The surface that this binder covers on its target is a patchwork: ends of helices and the loops beside them, with greasy side chains, a few glycines that leave the backbone exposed, and charges of both signs. The target is an arylesterase from Bdellovibrionales, and the sequence used here may be only one domain of it. Arylesterases are enzymes that split aromatic esters.

Target sequence: MDWKQFAFLLSLSCLVLSGFAKNAEKKTPVISEAKSILFLGDSLTAGYGVADGDSFVDLFKEKIKSNEKLKHLKVINGAVSGSTTASCSQRLKWQLKSKLNVVFIALGANDGLRGLPVKESKKNLEDCIKMAKKSKVEVLMAGMLLPKNYGEKYRKEFSQMYSELVKKYKVKFYPFLLKDVGGVSNLNQADGIHPNEKGHKIIFKNIYPFLEGSL

The binder is a small single-chain protein of 93 residues.

Starting binder sequence: MKKYRLNIFFFYEDKPDEHEEVIGENLEEALEKAKEVLKKHEGEEYKYISILASPVEEPFKKIPVVLQGPEILTEEKIEELLEKVKKKVEENE

Structure prediction before any mutation:
């Protein structure tokens, strides 16, 4: 395979043109041509409590194999269960040690569920977005909505955190990662907050057009 | 009567965050178990401590209570946090 691309260079009888080297010197076209996306999230993105292959990120990885535009996309799941927005910049910085084209930030759910100060969550996400943009990494972000028992003031502040960052930095935004799944008991595990495999299929179905259209 | 789950989150400026879960056969038992967890951290300077309460059989009814810092976690602060949890849970019953 690789050596046949050198036949592209002109003289087939002169395969040695140079670039023959083995290939050595041969390019590594997958790395130089392949784009990469980092999924930077929490237990929802990590697939906590579901088998390998059943998370919405795993379903995305499988689906793109049949998508001519996306089949070469390298998908990196860098999610860490239980994480808040506080870990965003450090985890992104680690991944920037390698080439990275797109980051999908799916953090804030744990901040909100735990009632943490929205101003700090917003600062953490803002710092993370700014780091990605400075490194020329495109930002996609998924948001969350909180249940009504969190109070109208806190819920409003929490949702405004996302909308303000999206507007300020022109981030491509998927408003509610748990759409059609949040609060639906047969789509979640016994803890009431982590989707089961059926919930992950619905998350994937809902978010795939956004991911496909953004990549 | 109802079993309760309390998730206790500890947030620090200078060390990793921590989490423990307790389950009680009723709210009072869950609060006593949470008190034992909090006592292990007495004397620490916390940034925030959050307790997320829910009935075991109604897991979507999450009730967060936050103790804001930075402050040293004292026995008085432990009692304050647990009393706030009790009050908030009872208001939602």
């Amino acid at each position: 395979m690789d050596w046949k691309q050198f036949a592209f260079l002109l003289s087939l009888s002169c395969l040695v043109l140079s670039g023959f080297a083995k290939n050595a010197e041969k390019k590594t076209p997958v790395i130089s041509e392949a784009k990469s996306i980092l999924f930077l999230g929490d237990s929802l993105t990590a697939g906590y409590g579901v088998a390998d292959g059943d998370s919405f990120v795993d379903l995305f990885k499988e689906k793109i194999k049949s998508n001519e535009k996306l089949k070469h996309l390298k998908v990196i799941n860098g999610a860490v269960s239980g994480s808040t927005t506080a870990s965003c910049s450090q985890r992104l910085k680690w991944q920037l040690k390698s080439k990275l084209n797109v980051v999908f930030i799916a953090l804030g759910a744990n901040d909100g569920l735990r009632g943490l100060p929205v101003k700090e969550s917003k600062k953490n996400l803002e710092d993370c977005i700014k780091m990605a943009k400075k490194s020329k990494v495109e930002v996609l972000m998924a948001g969350m909505l909180l249940p009504k028992n969190y109070g109208e003031k806190y819920r409003k502040e929490f949702s405004q955190m996302y909308s303000e960052l999206v507007k300020k930095y022109k981030v491509k935004f998927y408003p509610f990662l748990l759409k059609d799944v949040g609060g639906v008991s047969n789509l979640n595990q016994a803890d009431g907050i982590h989707p089961n495999e059926k919930g992950h299929k619905i998350i994937f179905k809902n978010i795939y057009p956004f991911l496909e259209g953004s990549l | 009567m109802k079993k309760y789950r309390l998730n206790i989150f500890f947030f620090y400026e200078d060390k990793p965050d921590e989490h423990e879960e307790v389950i009680g056969e009723n709210l009072e038992e869950a609060l006593e178990k949470a008190k034992e967890v909090l006592k292990k951290h007495e004397g620490e300077e916390y940034k925030y401590i959050s307790i997320l309460a829910s009935p075991v059989e109604e897991p979507f009814k999450k009730i967060p209570v936050v103790l804001q810092g930075p402050e040293i976690l004292t026995e008085e602060k432990i009692e304050e946090l647990l009393e706030k949890v009790k009050k908030k849970v009872e208001e939602n019953e």

On the target, the helices contribute Leu113, Arg114, Glu120, Asn149 and Tyr150. The loops contribute Thr84, Gly115, Leu116, Pro117 and the stretch from Ala190 to Ile193. The binder meets them with three strands and a loop. In strand 1, Phe9 lies against Arg114 and Phe11 against Leu116. In strand 3, Lys47 forms a salt bridge with Glu120, Tyr48 sits over Pro117 and Glu120, the side chain of Ser50 hydrogen-bonds to the backbone of Arg114, and Leu52 touches Leu113. The loop brings Pro59 and Phe60 to the Asp191 and Gly192 region, while the backbone of Lys62 hydrogen-bonds to Asn149. In strand 4, Pro64 meets Tyr150 and Val66 meets Gly115.

Everything below, structures and binding changes alike, is computed; nothing has been measured. Each variant is compared with the baseline, meaning the best design so far, and replaces it only if it is predicted to bind better. The starting design is the first baseline.

Q: Judge the phenylalanine 11 to tyrosine variant, a mutation in the binder's strand 1: does binding to the target drop?

A: No, it is predicted to climb, and the variant becomes the new baseline. Phe11 rests on the target's Leu116. Tyr11 keeps that contact and adds a hydrogen bond to Arg114. The likely reason is that tyrosine keeps the aromatic ring while its hydroxyl gives the neighboring arginine a polar partner.

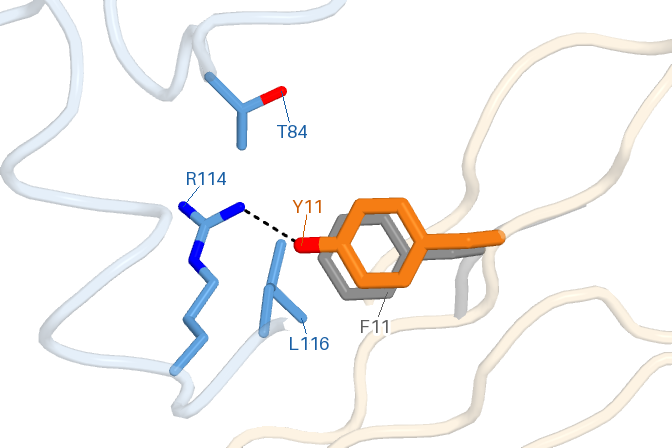
Phenylalanine 11 to tyrosine, with the old side chain in gray, the new one in orange, and the target's Thr84, Arg114 and Leu116 in blue. Only one of the repeated predictions is pictured each time, with dashes for its possible hydrogen bonds; the description keeps to bonds found in a majority of the models.

Q: Would the binder bind better or worse after two mutations together, tyrosine 48 to arginine in strand 3 and glutamine 68 to methionine in strand 4?

A: Much worse, according to the prediction, so the baseline stays. Tyr48 lies against the target's Pro117 and Glu120, whereas Gln68 only grazes Pro117. In the variant, neither new side chain has a position the model can be sure of. Arginine might be expected to suit Glu120, but opposite charge alone evidently does not secure a good prediction here. Since the mutations come together, the loss cannot be assigned to either one.

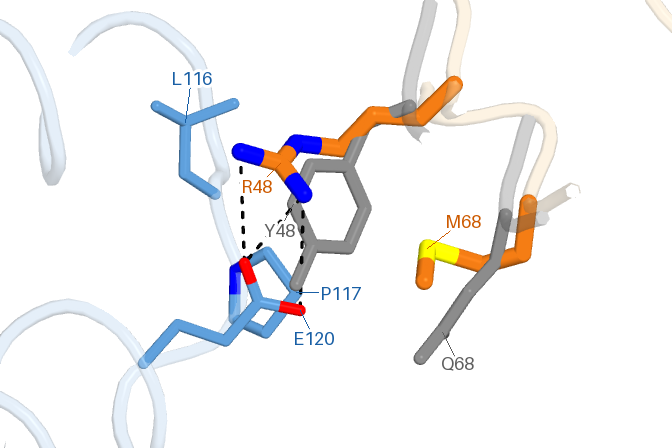
Tyrosine 48 to arginine and glutamine 68 to methionine, shown with the target's Leu116, Pro117 and Glu120.

Q: What consequence does phenylalanine 60 to lysine, in the loop between strands 3 and 4, have for the binding of the binder to the target?

A: Binding is predicted to become weaker, and the baseline stays. Phe60 sits against the target's Gly192. Lys60 still touches Gly192 and even gains a hydrogen bond to the backbone of Gly183. That extra bond does not rescue the variant, perhaps because a flexible, charged chain is a poor substitute for a broad aromatic ring.

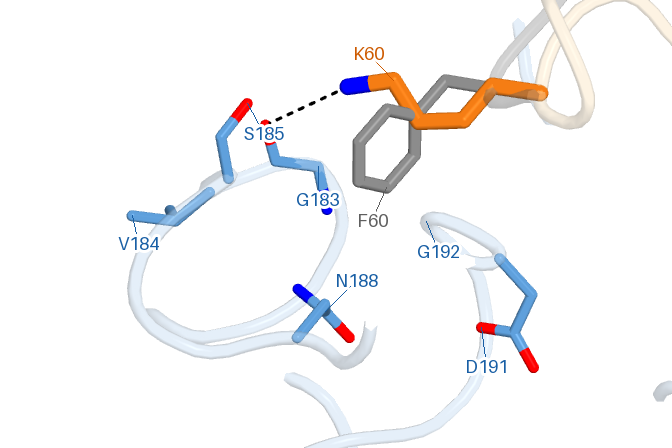
Phenylalanine 60 to lysine, shown with the target's Gly183, Val184, Ser185, Asn188, Asp191 and Gly192.

Q: What is the expected affinity change for the phenylalanine 9 to methionine variant, mutated in strand 1?

A: A large decrease, so the baseline stays. Phe9 lies against the target's Arg114. Met9 is also hydrophobic, but the model finds no dependable placement for it. A plausible reading is that the flat aromatic ring suits the arginine better than a flexible, unbranched chain does.

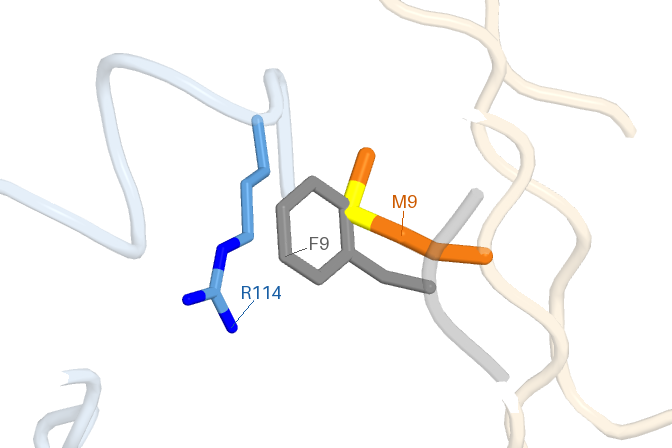
Phenylalanine 9 to methionine, shown with the target's Arg114.

Q: True or false: valine 66 to alanine, in strand 4, strengthens binding to the target.

A: False; binding is predicted to get much weaker, and the baseline stays. Val66 makes contact with the target's Gly115. Alanine is smaller, and its modelled position is uncertain. The loss probably reflects missing hydrophobic bulk at this spot.

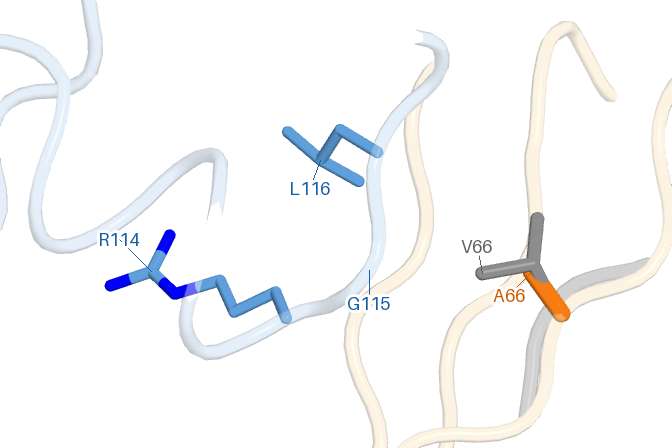
Valine 66 to alanine, shown with the target's Arg114, Gly115 and Leu116.

Q: Does proline 64 to serine, also in strand 4, impair binding of this binder to the target?

A: Yes, binding is predicted to be impaired, and the baseline stays. Pro64 touches three target residues: Arg114, Gly115 and Tyr150. Ser64 keeps only Arg114. Serine is smaller and more polar than proline, so it likely covers less of this surface.

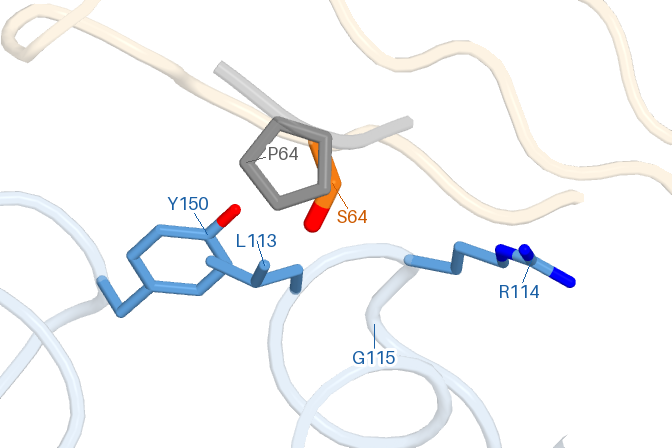
Proline 64 to serine, shown with the target's Leu113, Arg114, Gly115 and Tyr150.

Q: Judge the variant that combines phenylalanine 9 to tyrosine in strand 1 with phenylalanine 60 to tryptophan in the loop: does binding to the target drop?

A: No, it is predicted to climb, and both mutations enter the baseline. The listed partners do not change: residue 9 still lies against the target's Arg114, and residue 60 against Gly192. Both replacements are aromatic, and tryptophan offers a larger surface than phenylalanine, which may help. The contacts alone do not show which mutation matters more.

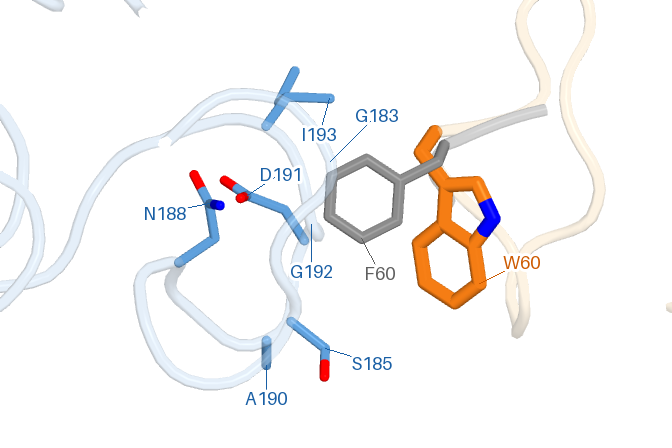
Phenylalanine 60 to tryptophan, shown with the target's Gly183, Ser185, Asn188, Ala190, Asp191, Gly192 and Ile193.

Q: Would the binder bind better or worse after tyrosine 11 to glutamate in strand 1 together with lysine 62 to glutamine in the loop?

A: Far worse, by the prediction; the baseline stays. Tyr11 gives a hydrogen bond to the target's Arg114 and a contact with Leu116. Glu11 forms a salt bridge with Arg114 but loses Leu116. Gln62 keeps the backbone hydrogen bond to Asn149, as a bond made by the backbone can survive a change of side chain. Elsewhere, Leu52 gains contact with Arg114, but the Lys47 salt bridge to Glu120, the Ser50 hydrogen bond and the Trp60 contact with Gly192 all disappear. One new salt bridge seems not to repay those losses, though the pair leaves each mutation's share unsettled.

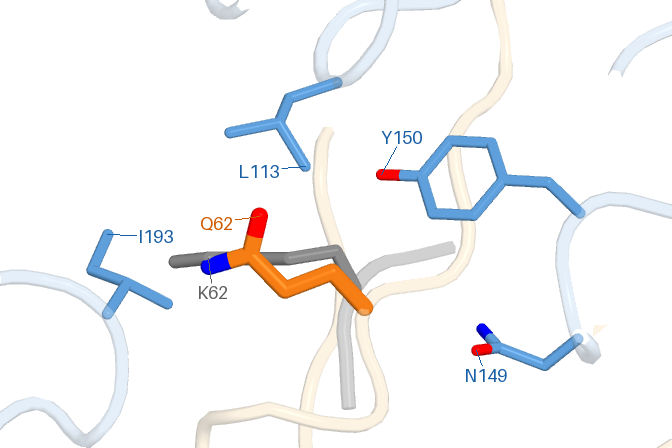
Lysine 62 to glutamine, shown with the target's Leu113, Asn149, Tyr150 and Ile193.

Q: What consequence does valine 66 to leucine, in strand 4, have for the binding of the binder to the target?

A: Binding is predicted to become stronger, and leucine joins the baseline. Val66 touches the target's Gly115; Leu66 touches Pro117 instead. The longer hydrophobic side chain probably makes better use of this greasy patch, in keeping with the poor prediction for the smaller alanine.

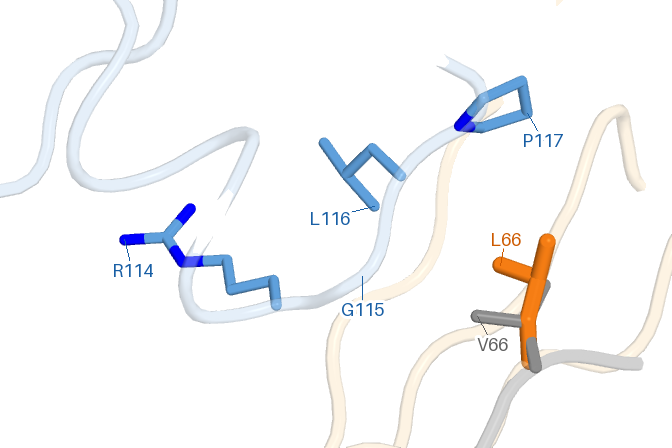
Valine 66 to leucine, shown with the target's Arg114, Gly115, Leu116 and Pro117.

Q: What is the expected affinity change for the tyrosine 9 to phenylalanine variant, which restores the original residue in strand 1?

A: None to speak of, so the baseline stays. Both rings lie against the target's Arg114, and the tyrosine hydroxyl has no listed contact of its own. This hints that tryptophan 60 brought most of the earlier paired gain, although the baseline has changed since then.

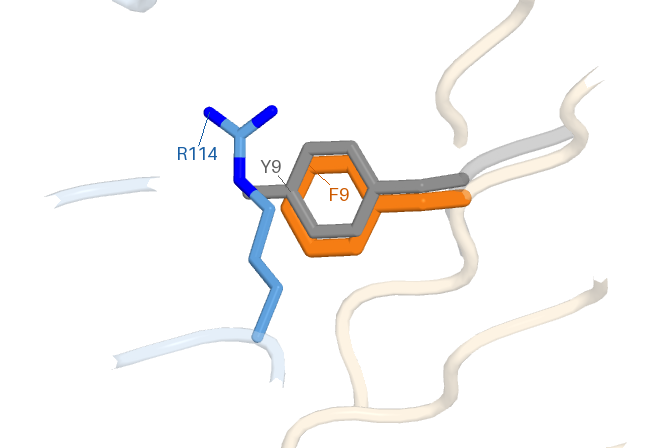
Tyrosine 9 to phenylalanine, shown with the target's Arg114.

Q: True or false: glutamine 68 to phenylalanine, in strand 4, strengthens binding to the target.

A: False; binding is predicted to get far weaker, and the baseline stays. Gln68 has only a marginal contact with the target's Pro117, and so does Phe68. The contacts therefore do not explain the size of the loss. What they do show is that a large aromatic side chain gains no firmer hold here.

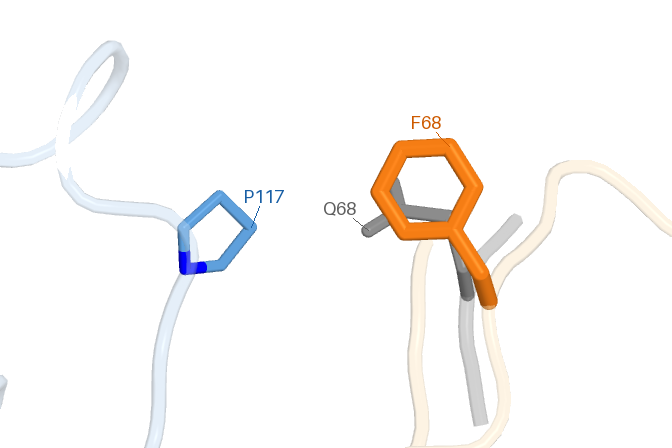
Glutamine 68 to phenylalanine, shown with the target's Pro117.

Q: Does proline 64 to alanine, in strand 4, impair binding of this binder to the target?

A: Yes, the prediction is for weaker binding, and the baseline stays. Pro64 touches the target's Arg114, Gly115 and Tyr150. Ala64 keeps Arg114 and Tyr150 but loses Gly115, while Leu52 gains a contact with Arg114. As with serine, the smaller side chain probably fills less of the space that proline occupies.

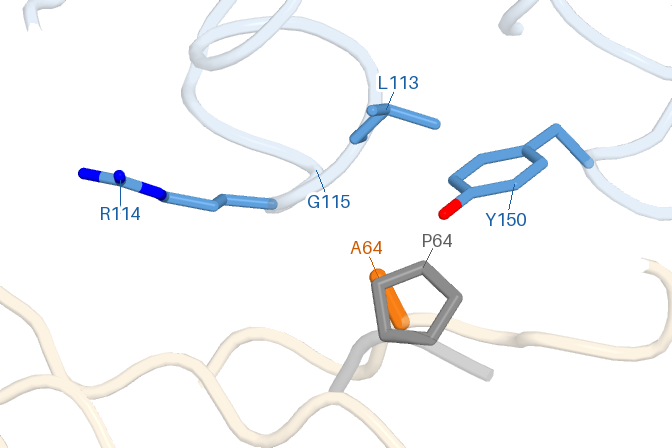
Proline 64 to alanine, shown with the target's Leu113, Arg114, Gly115 and Tyr150.

Q: Judge the proline 59 to methionine variant, mutated in the loop: does binding to the target drop?

A: No, it is predicted to hold steady, which is not enough to replace the baseline. Pro59 lies against the target's Asp191, and Met59 does the same. Both side chains are nonpolar, and either seems able to fill this place.

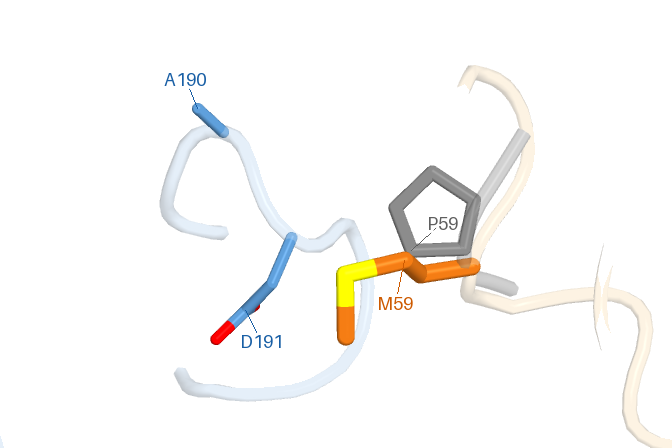
Proline 59 to methionine, shown with the target's Ala190 and Asp191.

Q: Would the binder bind better or worse after tyrosine 11 to glutamate in strand 1 together with leucine 66 to valine in strand 4?

A: Far worse, by the prediction, so the baseline stays. Glu11 again trades the hydrogen bond to the target's Arg114 and the Leu116 contact for a salt bridge with Arg114. Val66 gives up Pro117 for faint contacts with Arg114, Gly115 and Leu116. Lys62 gains Ile193, but the Lys47 salt bridge and the Ser50 hydrogen bond are lost again. Glutamate 11 is common to both variants with these losses, which makes it a suspect, but it has not been tested alone against the baseline of its time.

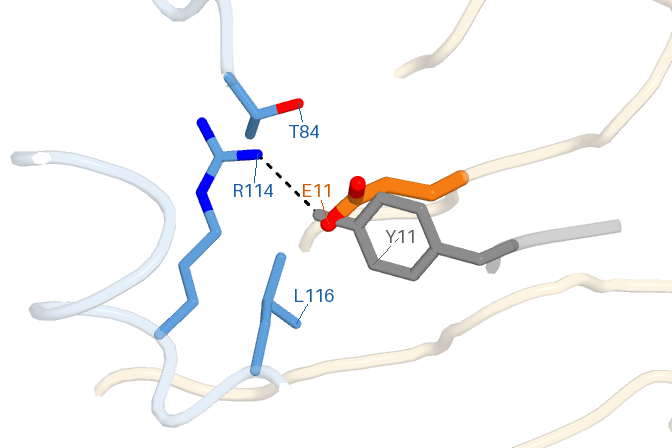
Tyrosine 11 to glutamate, shown with the target's Thr84, Arg114 and Leu116.

Q: What consequence do tyrosine 9 to phenylalanine in strand 1 and aspartate 17 to glutamate in a loop, made together, have for the binding of the binder to the target?

A: None; binding is predicted to be about the same, and the baseline stays. Phe9 keeps the contact with the target's Arg114. Asp17 has no steady partner on the target, and the longer Glu17 only skims Thr84 and Arg114. Such a faint contact probably adds little.

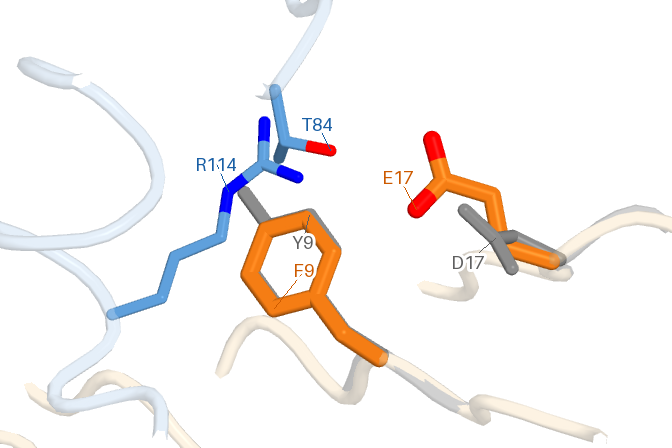
Tyrosine 9 to phenylalanine and aspartate 17 to glutamate, shown with the target's Thr84 and Arg114.

Q: What is the expected affinity change for the tyrosine 48 to tryptophan variant, mutated in strand 3?

A: None to speak of; the baseline stays. Tyr48 now lies against the target's Leu116 and Pro117. Trp48 keeps Pro117 and exchanges Leu116 for Glu120. Both are large aromatic residues, so one contact may simply make up for the other.

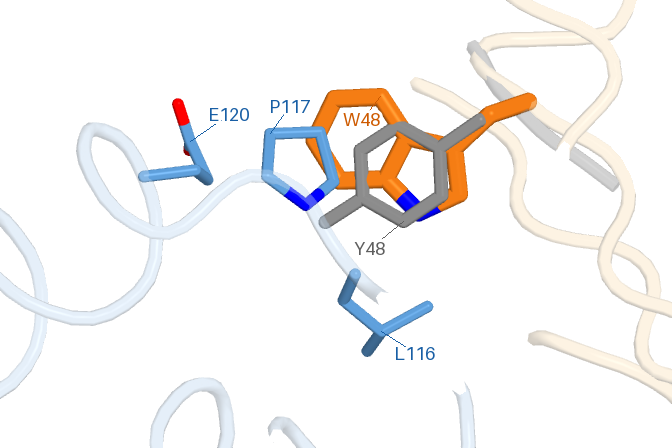
Tyrosine 48 to tryptophan, shown with the target's Leu116, Pro117 and Glu120.

Q: True or false: leucine 66 to glutamate, in strand 4, strengthens binding to the target.

A: False; binding is predicted to get far weaker, and the baseline stays. Leu66 rests on the target's Pro117. Glu66 has no position the model supports with confidence. A charged side chain is probably a poor match for a place where hydrophobic contact is what counts.

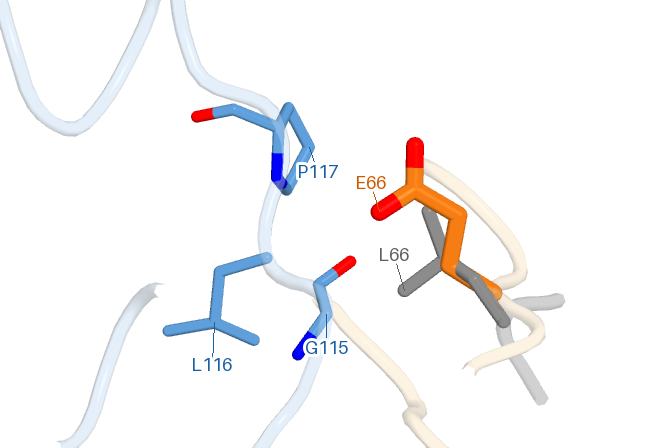
Leucine 66 to glutamate, shown with the target's Gly115, Leu116 and Pro117.

The best design overall is thus the baseline that carries tyrosine 9, tyrosine 11, tryptophan 60 and leucine 66. It is predicted to bind far better than the starting design, and its modelled interface is confident.

Final binder sequence: MKKYRLNIYFYYEDKPDEHEEVIGENLEEALEKAKEVLKKHEGEEYKYISILASPVEEPWKKIPVLLQGPEILTEEKIEELLEKVKKKVEENE

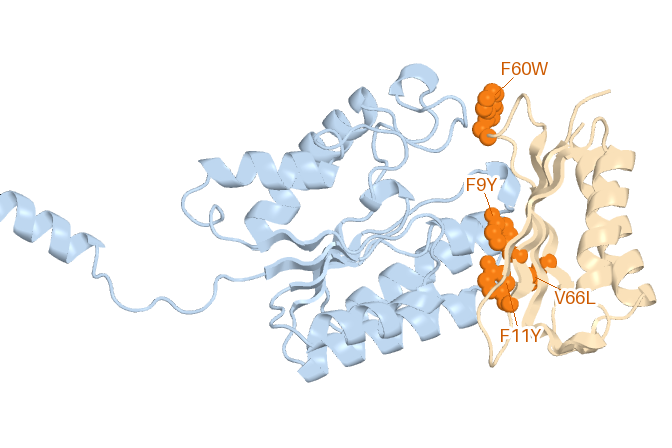
The whole final complex, with the target in pale blue, the binder in pale orange, and the side chains that differ from the start as orange spheres.

What does this target want from a binder? The predictions favor an aromatic residue at position 9, where phenylalanine and tyrosine serve about equally against Arg114 and methionine does poorly. At position 11 they favor tyrosine, which combines contact with Leu116 and a hydrogen bond to Arg114. Glutamate there looks risky, though it was only tried alongside other mutations.

Position 66 calls for hydrophobic bulk near Gly115 and Pro117: leucine is favored over valine, while alanine and glutamate fare badly. Position 64 favors proline over serine or alanine. In the loop, position 60 favors a broad aromatic residue beside Gly192 over lysine, and tryptophan is the likely source of a gain that arrived with tyrosine 9. Position 59 accepts proline or methionine.

Position 48 accepts tyrosine or tryptophan over Pro117; arginine is doubtful, having been tried only with a second mutation. Position 68 is best left as glutamine, since phenylalanine is predicted to be costly for reasons the contacts do not reveal. Lys47 and Ser50 were never mutated, but their polar links to Glu120 and the Arg114 backbone are present in the best design and missing from both glutamate 11 variants, so they seem worth preserving. Above all, the predictions caution against buying a new charged or polar contact at the price of a well-fitted hydrophobic or aromatic one.